# Tuning an antibody against a NinX family phage protein

The starting design is an antibody Fv, a heavy and a light variable domain, that sits against the C-terminal helix of a NinX family phage protein from Serratia.

Target sequence: MVINTKCLAGKALNWAVAKALDIDMFINPFNEVMEKQPEHGPVRFEPSTNWGQCGPLIEQFEISLQPPTTRHLNFGRGRGRWEKIEHWTAIVPIQHTNQNDLKSIGELEIPNIGRATGPTPLIAICRAVVDAKLGESVTAPNDLLEAWWASVFNNGDIE

Starting design: VH: EVQLVESGGGLVQPGGSLRLSCAASGFSVKKRAIHWVRQAPGKGLEWVASISARYGVPSYADSVKGRFTISADTSKNTAYLQMNSLRAEDTAVYYCARMHIGYYSYSGSGSSSDYWGQGTLVTVSS VL: DIQMTQSPSSLSASVGDRVTITCRASQSVSNSLAWYQQKPGKAPKLLIYSASNLASGVPSRFSGSRSGTDFTLTISSLQPEDFATYYCQQRRFPPITFGQGTKVEIK

The predicted pose of the binder on its target:
């Protein structure tokens, strides 16, 4: 089953990040992504909720991160409107481009190989990395699809 | 006590627009998804859309994709269904609901109830 | 999409009768199936979740069972307040889909 990258969350997003990074991993009976370790037992790979695992991605992919804000959209001289942005935005920029490519792009979009939004910075970053490495959609195992649907549209009950 | 209250129904012409609201109390819409289900007069139940504000993920029935937009305002603890390009076949009572999706026996939550609003009637007619 | 085929579309029964309503899924929904009761002018009320578990406050005369993709709602001894329309619903995958409904009339 294909999941749009902008809709990835929870265990399916963690799996997609592991796939994008070519991590040596497996899925345990609880549908958790486990990263194999050379000299230790496997560890849970959950960058969409774990800053220790998500944070290094910022440096590795040179993430540009934009918080929720109110901004002015400029459509030309003297034309514009205020827009409320209620999500985080993460951008994996084009690296080592020539300056002419950067200058030909208007102010509405940073040149990038991956861009995503999310309700948290971690989700936005993870989605942007998946977009950059795997594109606009991923094919997830059926067990992760069911877990994605259940966790996304149900969660909040478990403490 | 968990409650859901729909509002915003009414009479609208074909091609028109209407926004439904689902005000939640007794839980946070940031923590639990909201589902919209409709029922045409004398007909069965049809799922319309769901929103997970926690993850920023909407989901839509094929019959409404591209015309309806589901959203949530967590500061008001309210979900919305923006209905555009309305058709006669969209005439229905619209319910919002909180449902448990998936493996309830795995959750161990103790909650065994769904919660539904009273419904709001949308009539699309010339 | 997962189609839910519910039967019968209607039935009439006497108080005290055993009533059985069936629902077939077009593919596996595991145990992610619910049964609802709806009375005229009211929102649906959850009776059974996870195929066989009674919802809170639902009388024990209601029960649910599963055999593969076939699901059954049973009312062991029909009461006057059980006049309603009953729906099955799968919750495993989007789109969430309902059976067509079974209207139960009490003589």
């Amino acid at each position: 089953m294909v999941i749009n990258t902008k809709c990835l969350a929870g265990k399916a997003l963690n799996w997609a990040v592991a796939k994008a990074l070519d991590i040596d991993m497996f899925i345990n009976p609880f549908n958790e992504v486990m990263e194999k370790q050379p000299e230790h037992g496997p560890v849970r790979f959950e960058p969409s909720t774990n800053w220790g695992q998500c944070g290094p991605l910022i440096e590795q992919f040179e993430i540009s991160l934009q918080p929720p804000t109110t901004r002015h959209l400029n459509f030309g001289r003297g034309r514009g409107r205020w827009e409320k942005i209620e999500h985080w935005t993460a951008i994996v920029p084009i690296q080592h481009t020539n300056q002419n490519d950067l200058k030909s792009i208007g102010e509405l979009e940073i040149p990038n190989i991956g861009r995503a939004t999310g309700p948290t910075p971690l989700i936005a970053i993870c989605r942007a990395v998946v977009d950059a490495k795997l594109g606009e959609s991923v094919t997830a195992p059926n067990d992760l699809l069911e877990a994605w649907w259940a966790s996304v549209f149900n969660n909040g009950d478990i403490e | 006590e968990v409650q859901l209250v729909e509002s915003g129904g009414g009479l609208v012409q074909p091609g028109g627009s209407l926004r439904l609201s689902c005000a939640a109390s007794g839980f946070s819409v940031k923590k639990r998804a909201i589902h919209w289900v409709r029922q045409a007069p004398g007909k069965g139940l049809e799922w319309v859309a769901s929103i997970s504000a926690r993850y920023g993920v909407p989901s839509y029935a094929d019959s409404v994709k591209g015309r309806f937009t589901i959203s949530a305002d967590t500061s008001k603890n309210t979900a919305y269904l923006q209905m555009n390009s309305l058709r006669a076949e969209d005439t229905a009572v619209y319910y919002c609901a909180r449902m448990h999706i998936g493996y309830y026996s795995y959750s161990g939550s103790g909650s065994s109830s769904d919660y539904w609003g009273q419904g709001t009637l949308v009539t699309v007619s010339s | 999409d997962i189609q839910m085929t519910q039967s019968p579309s209607s039935l009439s029964a006497s108080v005290g009768d055993r009533v059985t309503i069936t629902c077939r899924a077009s593919q596996s929904v595991s145990n992610s199936l619910a049964w609802y009761q709806q009375k005229p002018g009211k929102a649906p009320k959850l009776l059974i979740y996870s195929a066989s578990n009674l919802a809170s406050g639902v009388p024990s005369r209601f029960s649910g069972s599963r055999s593969g993709t076939d699901f059954t709602l049973t009312i062991s001894s029909l009461q006057p307040e059980d006049f309603a329309t009953y729906y099955c619903q799968q919750r495993r995958f989007p789109p969430i889909t309902f059976g067509q409904g079974t209207k139960v009339e009490i003589k």

Numbering runs sequentially along each chain, without an antibody numbering scheme. Every structure and outcome here is a computed prediction, untested by experiment.

Heavy Ala33, His35, Ser50, Ser52, Val57, Ser59 and Ile101 surround the target's Phe153. Light Pro94 and Ile96 rest against the target's Trp149, and light Arg92 forms a salt bridge with its Glu146.

## 1. Heavy A33W

Does heavy A33W gain or lose predicted affinity? It loses a great deal. Heavy Ala33, in CDR-H1, touches the target's Phe153, and with tryptophan there the model cannot place the antibody reliably. The large indole probably takes space that Phe153 needs.

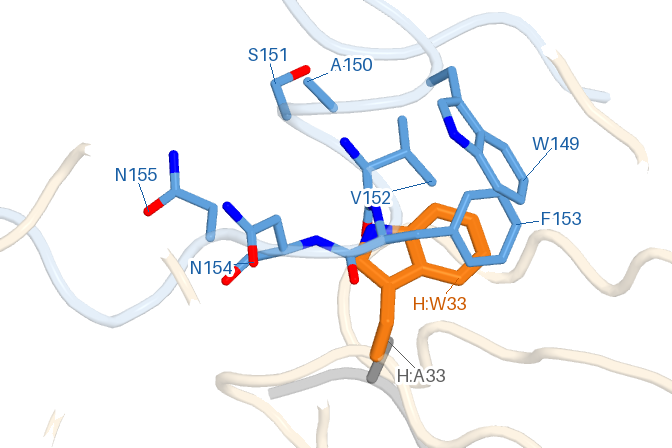
Heavy A33W laid onto the earlier pose near target Trp149 and Phe153, with the old side chain gray, the new one orange and the target blue. Each close-up shows one of several predicted models, with close polar atoms joined by dashes; the discussion ignores those that don't recur across predictions.

## 2. Heavy R54K and Y55K

Do heavy R54K and Y55K leave predicted binding intact? No, they impair it. In CDR-H2, heavy Arg54 only grazes the target, while Tyr55 lies against target Ala9, Ile123 and Val152 and hydrogen-bonds through its backbone to Arg127. The mutant has no dependable pose. Lysine seems a poor substitute on that nonpolar patch, though either swap could be responsible.

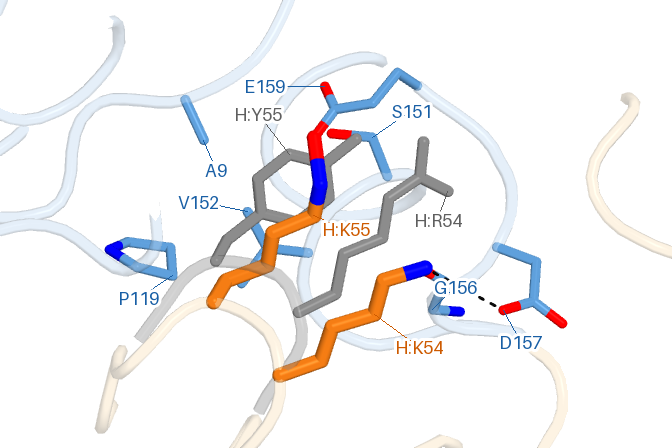
Heavy R54K and Y55K near target Ala9, Pro119 and Val152.

## 3. Heavy S50Q

Is heavy S50Q likely to gain or lose affinity? It is likely to lose heavily. Heavy Ser50 is another small residue touching the target's Phe153. Glutamine leaves the pose uncertain, perhaps because its longer polar side chain crowds the ring.

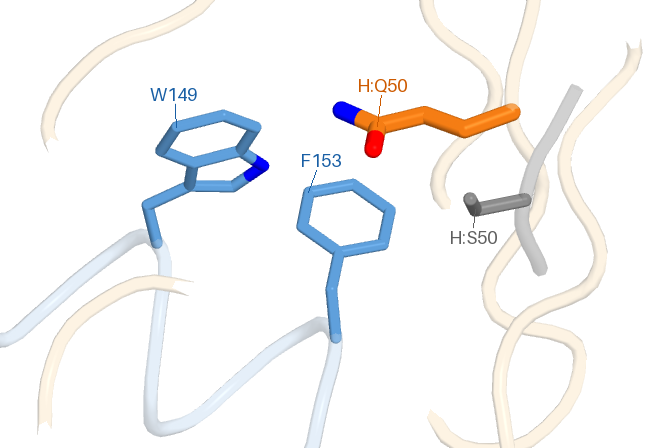
Heavy S50Q beside target Trp149 and Phe153.

## 4. Heavy Y55A and S109K, light R92T

What is the predicted effect of heavy Y55A and S109K with light R92T? Strongly negative. Heavy Ser109 has no steady contact, but the other swaps remove heavy Tyr55's ring and light Arg92's salt bridge to target Glu146. No convincing pose emerges, and the blame cannot be divided.

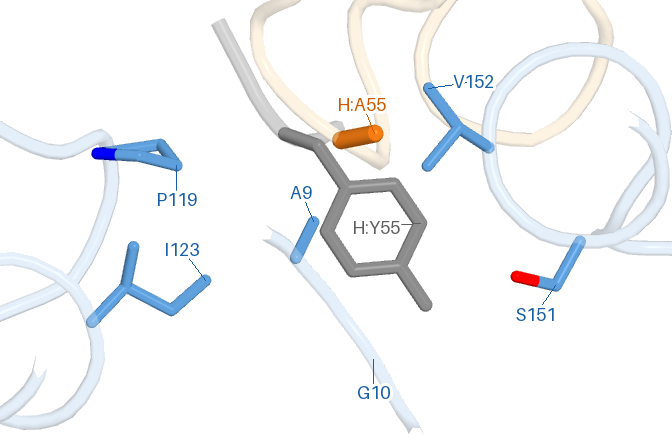
Heavy Y55A laid onto the earlier pose, near target Ala9, Ile123 and Val152.

## 5. Heavy A33L

Does predicted affinity rise or fall with heavy A33L? It falls sharply. Leucine is chemically a natural partner for the target's Phe153, yet like tryptophan it gives no trustworthy pose. Together the two mutants suggest that size is the constraint at heavy position 33.

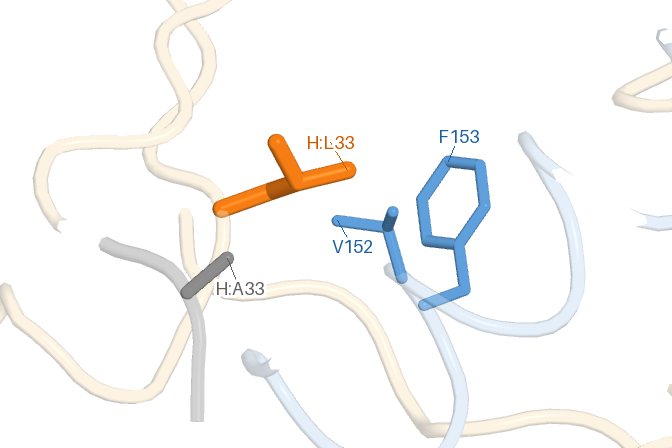
Heavy A33L beside target Val152 and Phe153.

## 6. Heavy G56I

Does modelled binding survive heavy G56I? Yes, and it improves. Heavy Gly56 just brushes the target's Pro119, whereas isoleucine settles against target His87, Gly118 and Pro119. A nonpolar side chain apparently covers surface that glycine left open. This mutant becomes the working design.

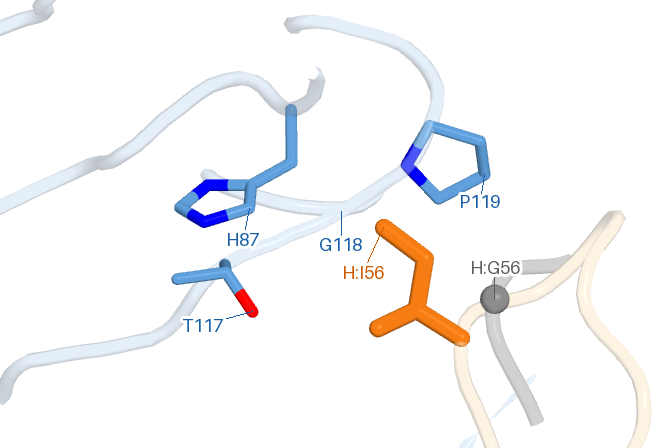
Heavy G56I with target His87, Thr117, Gly118 and Pro119.

## 7. Heavy S59I and light S30R

Should we expect a gain or a loss from heavy S59I with light S30R? A gain in affinity is likely. Heavy Ile59 keeps serine's contact with target Phe153 and offers it a more hydrophobic surface. Light Ser30, in CDR-L1, had no steady contact, but arginine forms salt bridges with target Asp143 and Glu146. Either swap could help, and both join the working design.

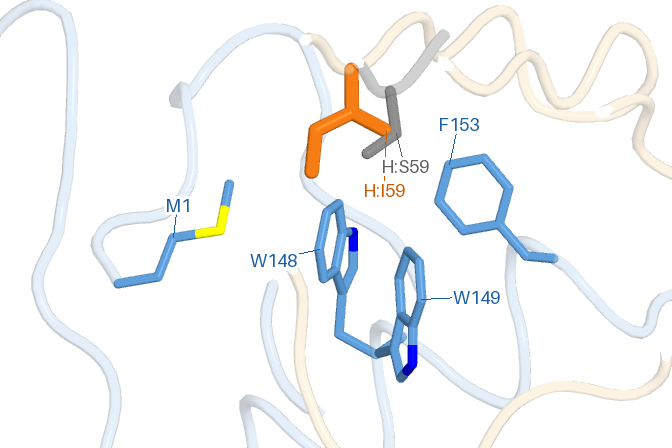
Heavy S59I near target Trp148, Trp149 and Phe153.

## 8. Heavy I56L and light P95S

How do heavy I56L and light P95S affect predicted binding? Very badly. Heavy Leu56 keeps target His87 and Gly118 but loses Pro119, and heavy His100 parts from target Asn154. Light Ser95 skims target Trp149, where proline had no steady contact. These small shifts hardly explain the drop. Removing the proline may loosen CDR-L3, but neither swap is tested alone.

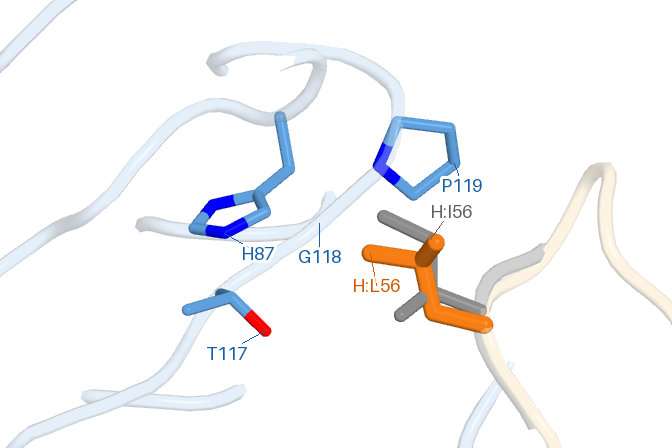
Heavy I56L with target His87, Gly118 and Pro119.

## 9. Heavy V57N

Does heavy V57N add to predicted affinity or take from it? It takes away a lot. Heavy Val57 touches target Cys7, Val152 and Phe153. Asparagine adds a hydrogen bond to the Cys7 backbone but loses Phe153, as does heavy His35. The contact with target Pro119 also passes from heavy Ile56 to Tyr55. One hydrogen bond seems poor compensation for disturbed hydrophobic packing.

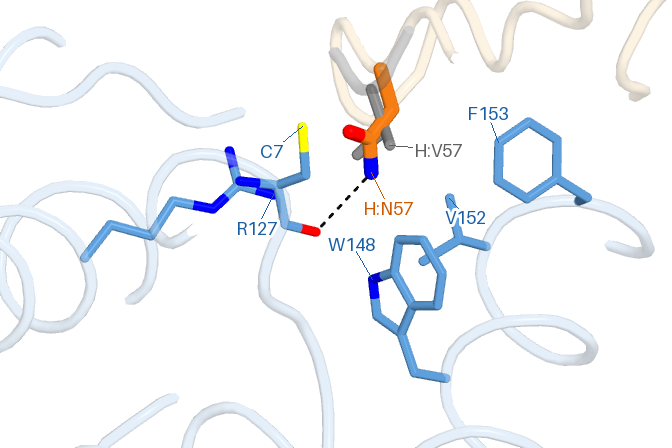
Heavy V57N among target Cys7, Val152 and Phe153.

## 10. Heavy R54H and Y106S, light R91T

Does predicted binding hold up with heavy R54H and Y106S plus light R91T? Yes, and it gets better. Heavy Arg54, by now resting on target Asn155, gives way to a histidine that lies against Pro119 and Ile158. Heavy Ile56 shifts from target Pro119 to Thr117, and heavy His100 loses target Asn154.

Heavy position 106 has no steady contact either way, and light Thr91 keeps the backbone hydrogen bond to target Trp149. The histidine's packing is a plausible but unproven source of the gain. All three swaps carry forward.

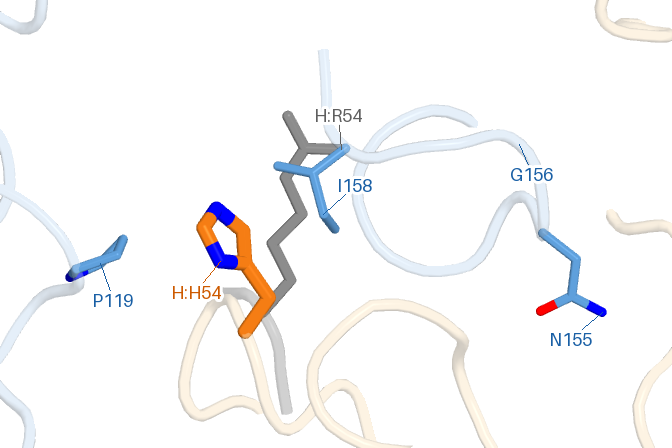
Heavy R54H near target Pro119, Asn155 and Ile158.

## 11. Heavy V57F

Is affinity likely to go up or down with heavy V57F? Likely far down. Phenylalanine keeps the position hydrophobic, yet the model finds no secure pose. Taken with the asparagine mutant, this suggests that the space between target Cys7, Val152 and Phe153 suits something both nonpolar and compact.

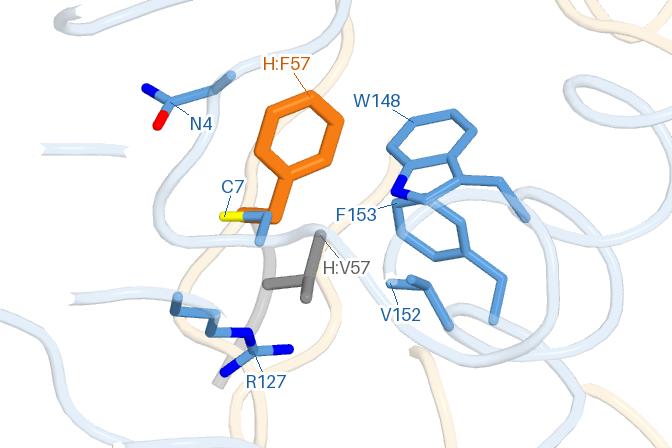
Heavy V57F among target Cys7, Trp148, Val152 and Phe153.

## 12. Heavy S52G and Y104W

What is the modelled effect on binding of heavy S52G with Y104W? Severely negative. Heavy Ser52 hydrogen-bonds to the backbone of target Val152 and touches Phe153, while heavy Tyr104 only brushes target Asn154 and Glu159. The mutant's placement is unreliable. Losing the serine hydroxyl may be the cause, though the bulkier tryptophan could contribute.

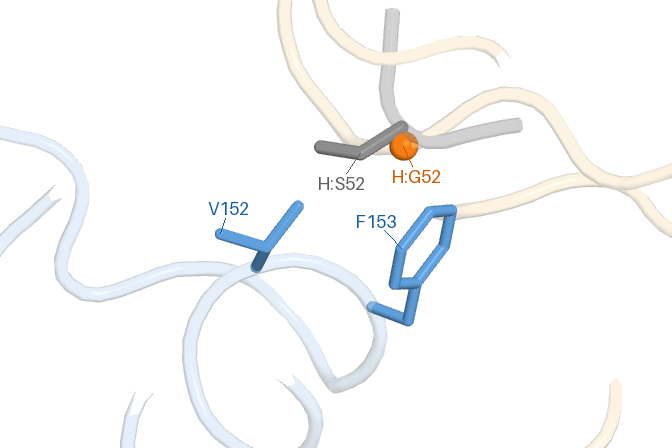
Heavy S52G beside target Val152 and Phe153.

## 13. Heavy R32K, I51R and S52E

Do heavy R32K, I51R and S52E win or lose predicted affinity? They lose it by a wide margin. Heavy Arg32 hydrogen-bonds to the backbone of target Asn155, and heavy Ile51 has only a glancing contact with target Phe153. Glutamate cannot donate heavy Ser52's hydrogen bond, and it brings a charge next to that ring. With three swaps and no settled pose, the cause stays open.

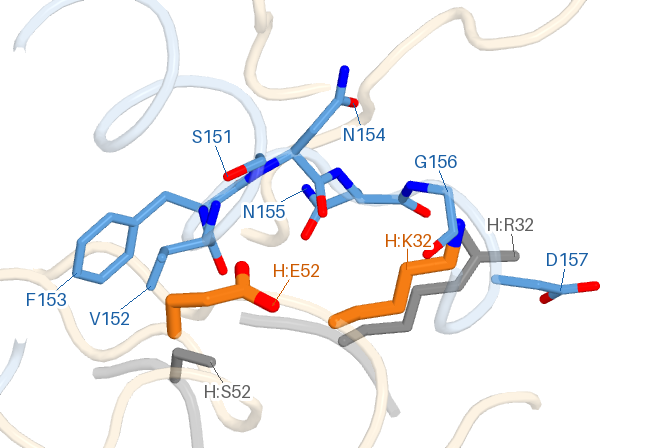
Heavy S52E and R32K laid onto the earlier pose, near target Val152, Phe153 and Asn155.

## 14. Heavy G110E and light S32N

Do heavy G110E and light S32N preserve predicted binding? Yes, it is essentially untouched. Heavy position 110 makes no steady contact before or after, and light Asn32 gains only a faint touch on target Glu146. Both seem too peripheral to matter, and neither is kept.

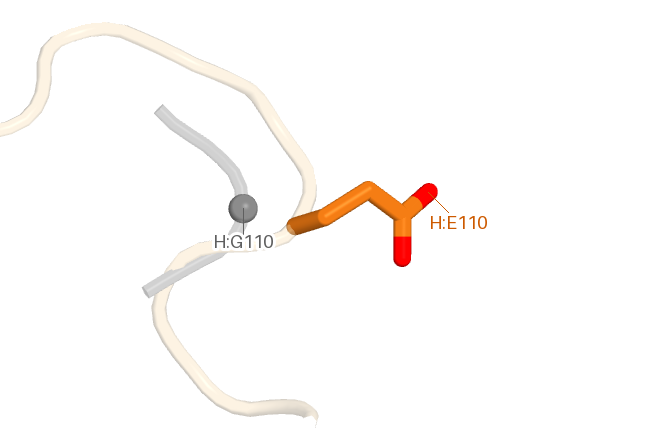
Heavy G110E, with no target residue close enough to draw.

## 15. Light T91I and P94L

Are light T91I and P94L likely to strengthen or weaken binding? They are likely to weaken it greatly. Light Ile91 touches target Trp149 but lacks threonine's backbone hydrogen bond to it. Light Leu94 keeps proline's contact with Trp149 and adds target Trp148, while heavy Ile101 loses target Phe153. The added bulk may push the helix out of its seat, though the two swaps cannot be separated.

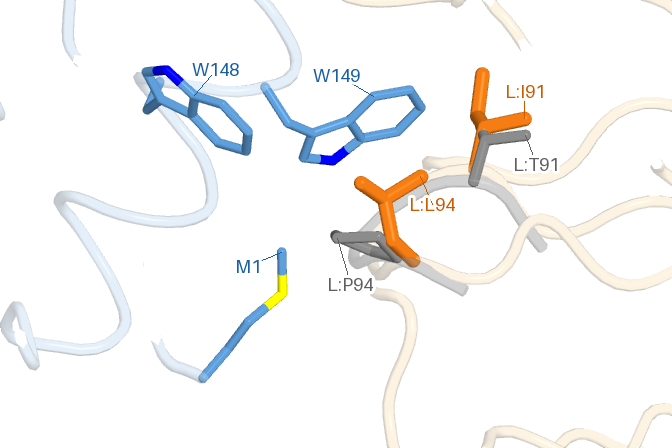
Light T91I and P94L near target Trp148 and Trp149.

## 16. Heavy I101Q

What is the predicted effect of heavy I101Q on binding? Negative. Heavy Ile101, in CDR-H3, touches both target Trp149 and Phe153, whereas glutamine merely grazes Asn154. Heavy His35 also loses Phe153, and heavy Tyr104 picks up target Ala150. The two aromatic rings appear to need a nonpolar partner here.

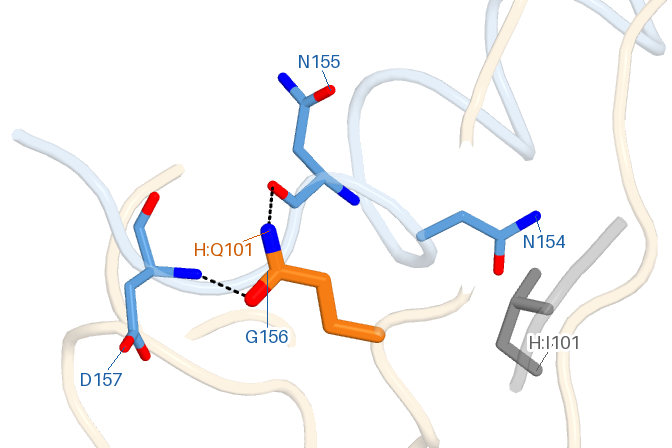
Heavy I101Q, with the old binder laid onto the new pose, near target Asn154 and Asn155.

## What this target wants

The best design is mutant 10, which is predicted to bind far better than the start and has a confidently modelled interface. It carries heavy R54H, G56I, S59I and Y106S with light S30R and R91T.

Final design: VH: EVQLVESGGGLVQPGGSLRLSCAASGFSVKKRAIHWVRQAPGKGLEWVASISAHYIVPIYADSVKGRFTISADTSKNTAYLQMNSLRAEDTAVYYCARMHIGYYSSSGSGSSSDYWGQGTLVTVSS VL: DIQMTQSPSSLSASVGDRVTITCRASQSVRNSLAWYQQKPGKAPKLLIYSASNLASGVPSRFSGSRSGTDFTLTISSLQPEDFATYYCQQTRFPPITFGQGTKVEIK

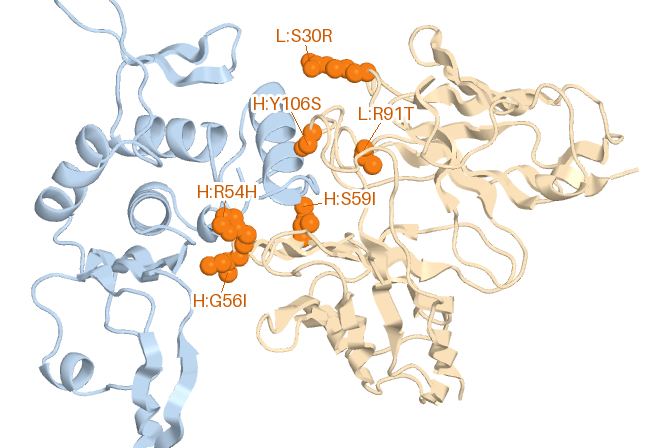
The final complex, with the target pale blue, the antibody pale orange and side chains that differ from the start as orange spheres.

The predictions favor a snug, largely nonpolar seat for the target's Phe153 and Trp149. That means small residues at heavy 33 and 50, a compact valine at heavy 57 and isoleucine at heavy 101. With less certainty, since their swaps came in groups, they favor heavy Ser52 for its hydrogen bond, heavy Tyr55 and Ile59 for packing, and a light CDR-L3 that keeps Thr91, Pro94 and Pro95.

The room for predicted gains lies around that core. Heavy Ile56, covering target His87, Thr117 and Gly118, is the only swap shown to help on its own. Heavy His54 against target Pro119 and Ile158 also looks useful, as do light Arg30 and Arg92 at the target's acidic Asp143 and Glu146 patch.

Above all, the predictions argue against adding bulk at heavy 33, 50 or 57, or putting polar side chains at heavy 57 or 101, even when the swap offers a new hydrogen bond.